# Nanobody changes at the surface of a bacterial aspartyl protease

The target is a bacterial protein of the retroviral aspartyl protease family, possibly one domain of a longer chain.

Target sequence: MPYIPIRLLNNTRLAERVVLVDTSATVNVMPYPLGVELGFTWNDSKAIIPLGGNVRSLAIPISMTGVIGNLDPTELIFAWAGNNIPPLLLGQLNFFQEFHVCFYQNQNYFEIASK

The binder is a nanobody of 126 residues, numbered sequentially along the chain rather than by an antibody scheme.

Starting nanobody: EVQLLESGGGLVQAGDSLRLSCAASGRTSSIKGFGWFRQAPGKEREFVAAIRWSDGSTYYADSVKGRFTISRDNAKNTVYLQMNSLKPEDTAIYYCAASPLSLRRFSRNAIIYPYWGQGTQVTVSS

Co-folded model of the target and the binder:
Amino acid sequence: MPYIPIRLLNNTRLAERVVLVDTSATVNVMPYPLGVELGFTWNDSKAIIPLGGNVRSLAIPISMTGVIGNLDPTELIFAWAGNNIPPLLLGQLNFFQEFHVCFYQNQNYFEIASK
Amino acid sequence: EVQLLESGGGLVQAGDSLRLSCAASGRTSSIKGFGWFRQAPGKEREFVAAIRWSDGSTYYADSVKGRFTISRDNAKNTVYLQMNSLKPEDTAIYYCAASPLSLRRFSRNAIIYPYWGQGTQVTVSS
Repeated sequence: MPYIPIRLLNNTRLAERVVLVDTSATVNVMPYPLGVELGFTWNDSKAIIPLGGNVRSLAIPISMTGVIGNLDPTELIFAWAGNNIPPLLLGQLNFFQEFHVCFYQNQNYFEIASK
Repeated sequence: EVQLLESGGGLVQAGDSLRLSCAASGRTSSIKGFGWFRQAPGKEREFVAAIRWSDGSTYYADSVKGRFTISRDNAKNTVYLQMNSLKPEDTAIYYCAASPLSLRRFSRNAIIYPYWGQGTQVTVSS
């Protein structure tokens, strides 16, 4: 599965991570500790997004700026999980809506460009 | 951050009309769309209507199409929901939501709305 470096910014908080690019994921997902590191506060009443698969919990929609390589900073919305079960991942809502992604299977390589 | 404040809810009779307002404040320049959702007791929160900020394109749930109209006032950063021909099944808490994403075919999905108001109660008696 492709992993890429990403910088995530919320106000003055910055996190640098590798993120899984997952074509099967409906939404971007972020594990609990990373959201805390970026300055978000968990409130159960805001947890309205159901997470499926191996993670069966409600998540909070949070927005932040994501920077991939030299591409323009882009607003990303993550389903912030209440536990550390899911990996940090980018999915259809909204990463694939903002970026073209081409996979080159024979070269074990992919390209990402802003739309 | 962005704060949303709904107003205009109340108790009305079936067949009546009601207009909800949602005023946005704070860092509103990043908002590219608004939505209305509602939640009846014991039910899941459901999509009602959305409007794209840039061109005013609108989206409606089938259950309200033809009866409800979403509209905007760009100068006031305010969105409205005109609800006509109200039915008892329209009884719910109505929530305003806002998104920094341009609304497209996924406007119905709550994930794309990170900003929510506290809600306003609409009760329609028979």

The site on the target spans strand residues Ile48, Ile49, Pro61 to Ser63, Glu75, Ile77 and Ala79, loop residues Val27, Leu93 and Asn94, and a helix bearing Gln97 and Glu98. The nanobody meets it mainly through CDR3, its third hypervariable loop. All structures and outcomes here are computed, with no binding measurements behind them. Each mutant is built on the current lead and compared with it, beginning with the starting nanobody.

## CDR3 against the strands and Leu93

Changing Ile111 to Gly and Tyr115 to His gives a mutant that ranks far worse. In the lead, Ile111 nestles among the target's Val27, Ile49, Pro61, Ala79 and Leu93, while Tyr115 hydrogen-bonds to target Ser63. The mutant has no reliably modelled binding position. Glycine offers no side chain to that hydrophobic cluster, a plausible cost, although the two changes cannot be judged separately.

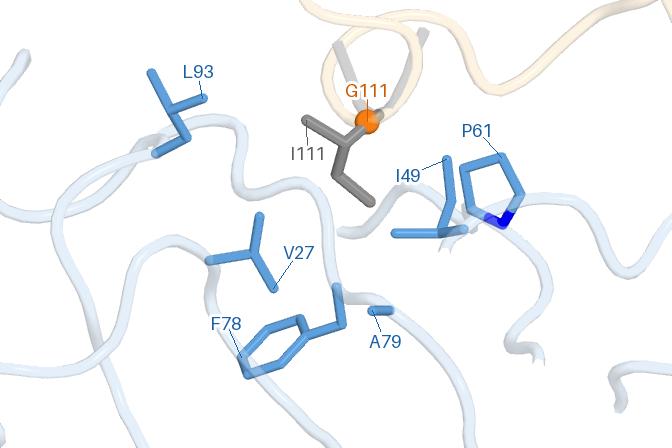
Ile111 to Gly beside target Val27, Ile49, Pro61, Ala79 and Leu93, with the old side chain in gray, the new residue in orange and the target's residues in blue. Here and below, any dashes link polar atoms that lie close in one sampled model; a bond that most other predictions lack is treated as absent in the text.

With Asn109 changed to Glu, the nanobody outperforms the lead in silico. Both side chains rest against target Leu93, so the contacts do not explain the gain. Glutamate is longer and negatively charged, but no new polar partner appears on the target. This mutant becomes the current lead, and Glu109 is carried forward.

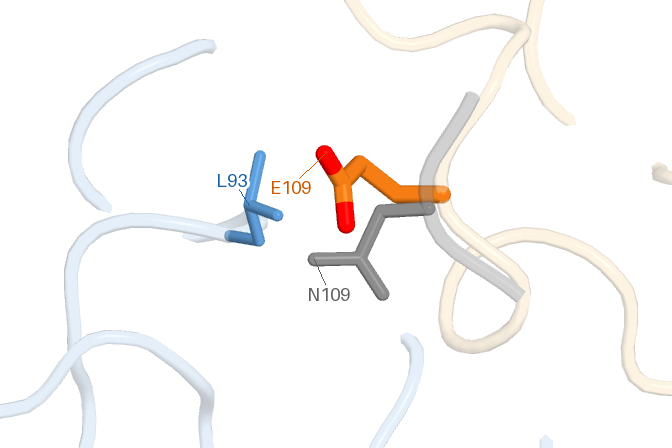
Asn109 to Glu next to target Leu93.

Ile111 to Val, together with Pro114 to His, ranks far worse and leaves the placement of the nanobody uncertain. Valine shortens the side chain in the hydrophobic cluster by one carbon. Histidine replaces a compact ring that lay against target Ile62, Ser63 and Ile77 with a larger, polar group. Either could disturb the fit.

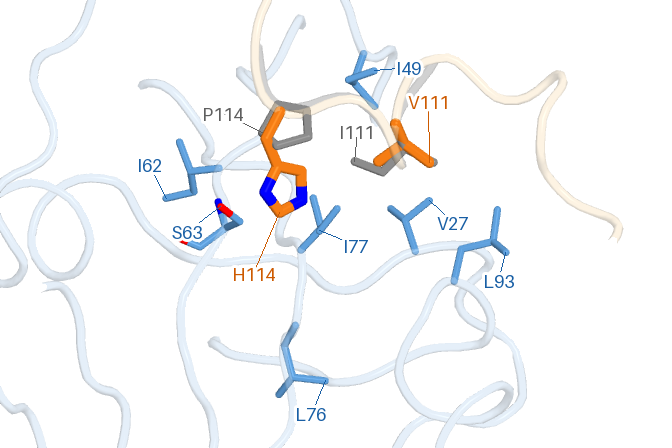
Ile111 to Val and Pro114 to His, laid onto the earlier design's pose, near target Val27, Ile49, Ile62, Ser63, Ile77 and Leu93.

Pro114 to Gly, on its own, underperforms heavily in silico. Where proline sat on target Ile62, Ser63 and Ile77, the glycine mutant yields no dependable complex. Proline supplies a nonpolar surface and restricts the backbone, and glycine does neither, so lost packing and a looser loop are both reasonable explanations.

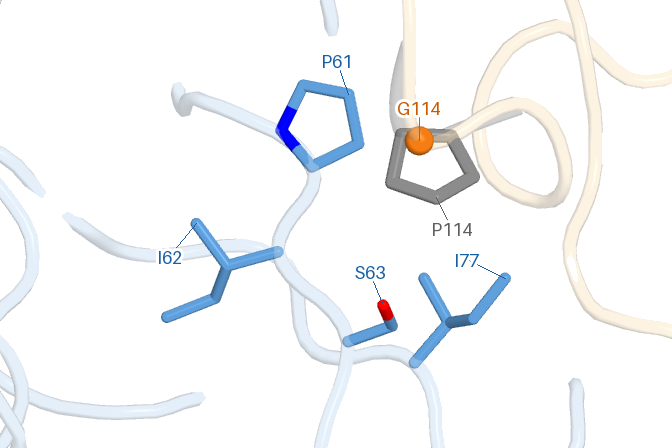
Pro114 to Gly beside target Pro61, Ile62, Ser63 and Ile77.

## The start of CDR3 at Glu75 and Ile77

When Pro100 is changed to Ile, the mutant ranks far worse. Isoleucine keeps the proline's contacts with target Glu75 and Ile77 and even reaches Ser63. The losses lie elsewhere: framework Arg45 leaves target Ile48, Leu101 leaves target Glu75, and Ile111 leaves target Leu93. This suggests that the proline helps shape the loop so that other residues meet their partners.

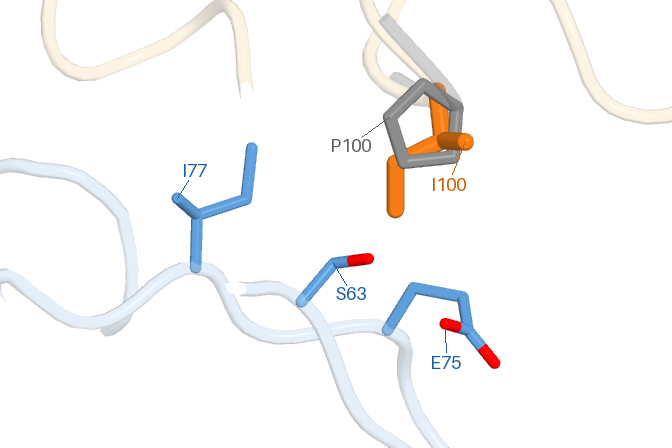
Pro100 to Ile with target Ser63, Glu75 and Ile77.

The pair Ser99 to Leu and Leu101 to Trp underperforms the lead by a wide margin in silico. Ser99 only grazed target Ile77, whereas Leu101 lay against target Glu75, Ile77 and Asn94. Both replacements add bulk, and no trustworthy binding arrangement emerges. Crowding is a possible cause, but it cannot be assigned to one position.

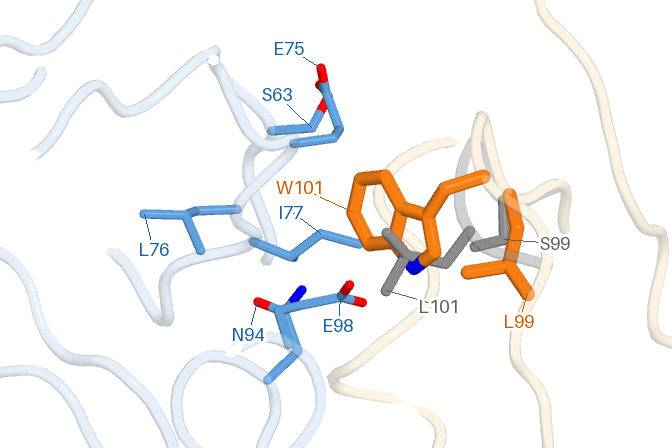
Ser99 to Leu and Leu101 to Trp, laid onto the earlier design's pose, near target Ser63, Glu75, Ile77, Asn94 and Glu98.

## The Ser63 and Leu93 sides of the site

Tyr115 to Ser leaves the ranking about the same. The hydrogen bond to target Ser63 disappears, and the small serine finds no lasting contact with the target. That bond and the aromatic ring therefore seem dispensable in this setting. With nothing gained, the current lead keeps its tyrosine.

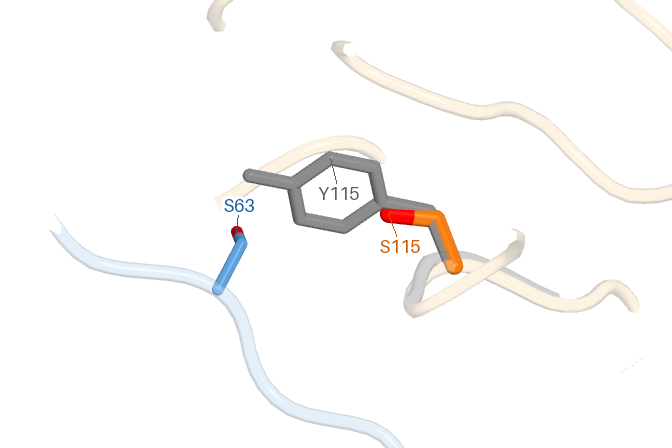
Tyr115 to Ser near target Ser63.

A mutant with Phe106 changed to Ser and Tyr113 to Pro ranks far worse. Phe106 covered target Leu93 and Gln97, and Tyr113 just brushed target Pro61. After the changes, the model cannot place the nanobody with confidence. Serine gives up the ring's broad surface, while a new proline may bend the loop unfavorably, and their effects are not separable here.

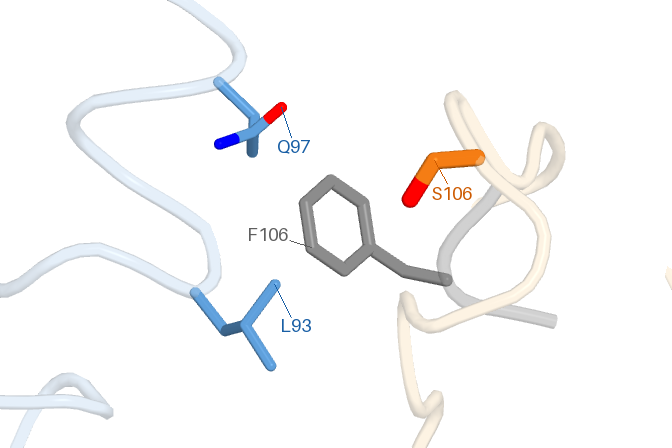
Phe106 to Ser, laid onto the earlier design's pose, beside target Leu93 and Gln97.

Combining Phe106 to Asn with Pro114 to Met also underperforms severely in silico, again without a credible bound position. Asparagine is smaller and more polar than the ring that lay on target Leu93 and Gln97. Methionine is hydrophobic, but lacks the rigidity of the proline that met target Ile62, Ser63 and Ile77. Since replacing Pro114 alone was costly, this result says little about Asn106 itself.

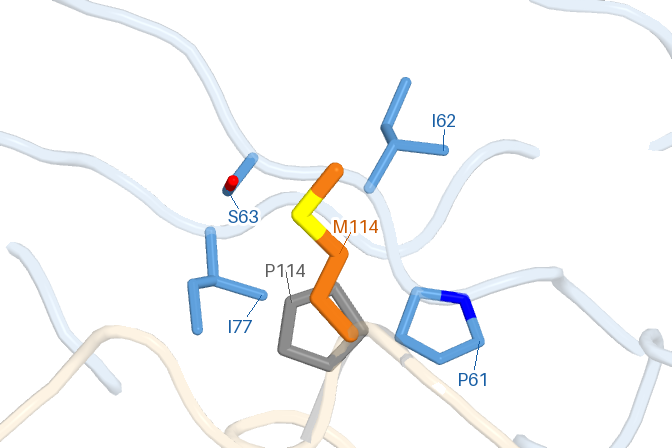
Pro114 to Met with target Pro61, Ile62, Ser63 and Ile77.

## Position 100 and the Glu75 strand

Pro100 to Arg ranks worse than the current lead. Arginine stays against target Glu75 and forms a salt bridge with it, but gives up target Ile77. Elsewhere, the nanobody's Arg27 gains a hydrogen bond to target Asn11, and Ile111 picks up target Ile77 while losing Leu93. Pro114 comes off target Ile77, and the bond from Tyr115 to target Ser63 breaks. An attractive charge pair apparently does not make up for the rearranged packing.

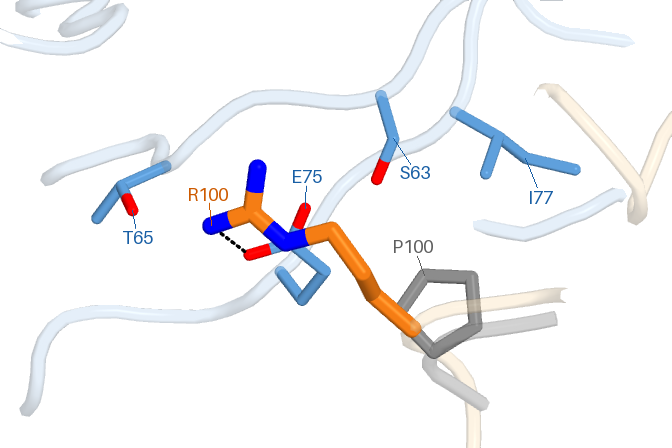
Pro100 to Arg among target Ser63, Thr65, Glu75 and Ile77.

Replacing Pro100 with Ala produces a mutant that ranks far worse. Alanine still touches target Glu75 but no longer Ile77, and Tyr115 loses its hydrogen bond to target Ser63. That bond was expendable earlier, so it is unlikely to explain the drop. With small, branched and charged replacements all underperforming, the likeliest common factor is the loss of proline's ring and its hold on the backbone.

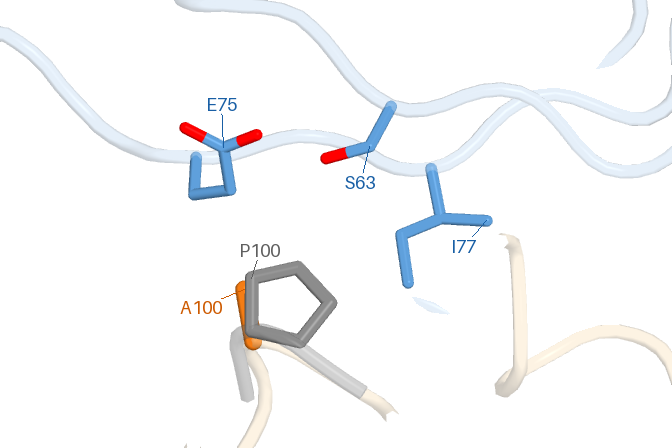
Pro100 to Ala beside target Ser63, Glu75 and Ile77.

## The middle of CDR3 around Asn94 and Gln97

Arg104 to Leu, made with Phe106 to His, outperforms the current lead in silico. Neither residue at position 104 holds a persistent contact with the target. Histidine keeps a flat ring against target Leu93 and Gln97, and the nanobody's Leu103 now settles against Gln97 too. A more polar ring may suit this partly polar surface, or removing the arginine's charge may help the loop settle, but neither change is tested alone. Both are carried forward with Glu109 in the new lead.

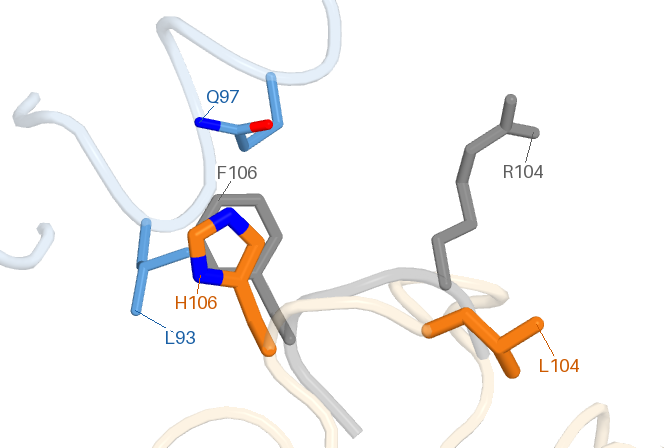
Phe106 to His and Arg104 to Leu, with target Leu93 and Gln97.

The mutant carrying Leu101 to Ile and Tyr115 to Phe ranks worse. Isoleucine retains leucine's contacts with target Glu75, Ile77 and Asn94, while phenylalanine, lacking the hydroxyl, only skims target Ser63. Leu104 takes over from Leu103 against target Gln97, and Ile111 loses target Leu93. Even these conservative changes seem to shift the loop, though either might be responsible.

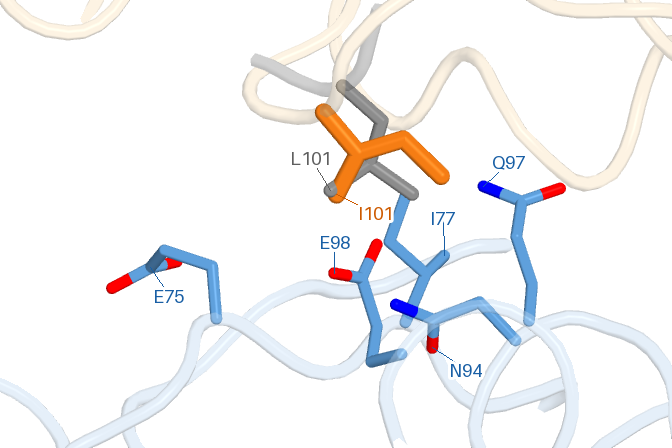
Leu101 to Ile with target Glu75, Ile77, Asn94, Gln97 and Glu98.

Leu101 to Arg, by itself, ranks far worse. Leucine's contacts with target Glu75, Ile77 and Asn94 give way to a complex too uncertain to interpret. The target's nearby Glu75 and Glu98 might seem to invite a positive charge, but the result suggests that leucine's size and nonpolar shape matter more here.

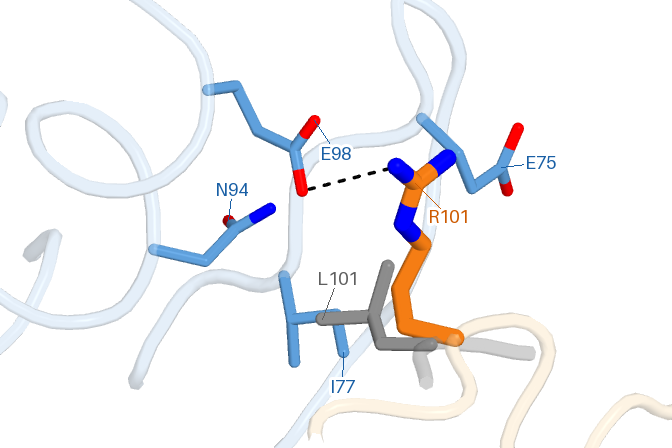
Leu101 to Arg near target Glu75, Ile77, Asn94 and Glu98.

With Ile112 changed to Gln and Tyr115 to Arg, the nanobody underperforms in silico. Ile112 made only glancing contact with target Ile77, and glutamine instead hydrogen-bonds to target Gln97. Arg115 loses the bond to target Ser63 and finds no stable substitute, while Leu103 leaves target Gln97. The new hydrogen bond may come at the expense of that packing, although the arginine could also contribute to the decline.

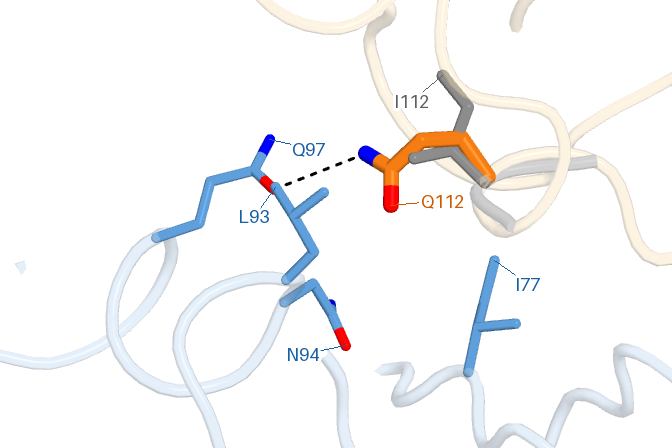
Ile112 to Gln among target Ile77, Leu93, Asn94 and Gln97.

Pro100 to Leu, paired with Leu103 to Tyr, ranks worse than the current lead. Tyrosine keeps the contact with target Gln97, lies against Asn94, and hydrogen-bonds to Asn94 and Glu98. Leu100 retains target Glu75 but loses Ile77. Ile112 moves onto target Ile77 as Pro114 leaves it, and Leu101 loses target Asn94. Because every lone replacement of Pro100 underperformed, the value of Tyr103 remains open.

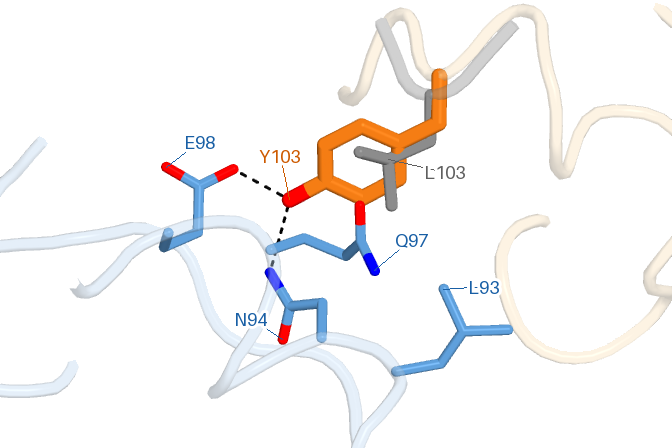
Leu103 to Tyr with target Leu93, Asn94, Gln97 and Glu98.

## The resulting nanobody

The best design overall carries Arg104 to Leu, Phe106 to His and Asn109 to Glu. It ranks far better than the starting nanobody, and its interface is predicted with confidence.

Final nanobody: EVQLLESGGGLVQAGDSLRLSCAASGRTSSIKGFGWFRQAPGKEREFVAAIRWSDGSTYYADSVKGRFTISRDNAKNTVYLQMNSLKPEDTAIYYCAASPLSLLRHSREAIIYPYWGQGTQVTVSS

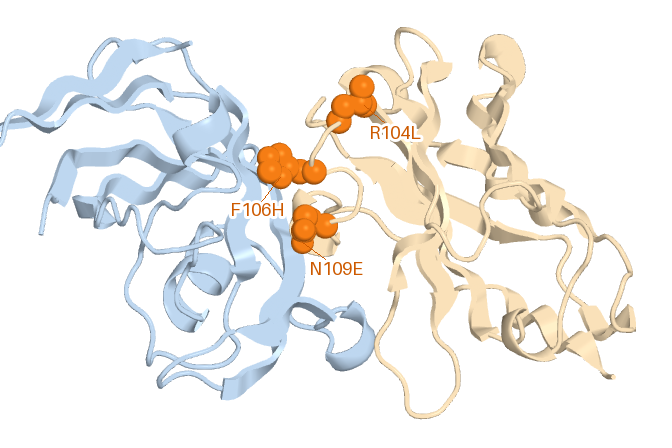
The whole final complex, with the target in pale blue, the nanobody in pale orange and the side chains that differ from the start as orange spheres.

## What this target wants from a binder

The predictions favor a CDR3 that lays compact, nonpolar side chains across the target's strands. Changes at single positions give the clearest support to Pro100 at target Glu75 and Ile77, Leu101 at target Glu75, Ile77 and Asn94, and Pro114 at target Ile62, Ser63 and Ile77. Ile111 fills the target's hydrophobic cluster of Val27, Ile49, Pro61, Ala79 and Leu93 and looks worth keeping, although it is only ever changed alongside another residue.

Around target Leu93 and Gln97, the predictions favor Glu109 and the combination of Leu104 with a histidine ring at 106. In that arrangement, Leu103 rests on target Gln97 and Arg105 hydrogen-bonds to it. Framework Arg45 and Trp116 lie against target Ile48, but their importance is untested. Position 115 tolerates serine despite the lost hydrogen bond.

The predictions argue against replacing either proline, putting arginine at 101, or trading established packing for a new salt bridge or hydrogen bond. Shrinking Ile111, removing the ring at 106 and adding bulk at 99 and 101 are also suspect, on the weaker evidence of paired changes.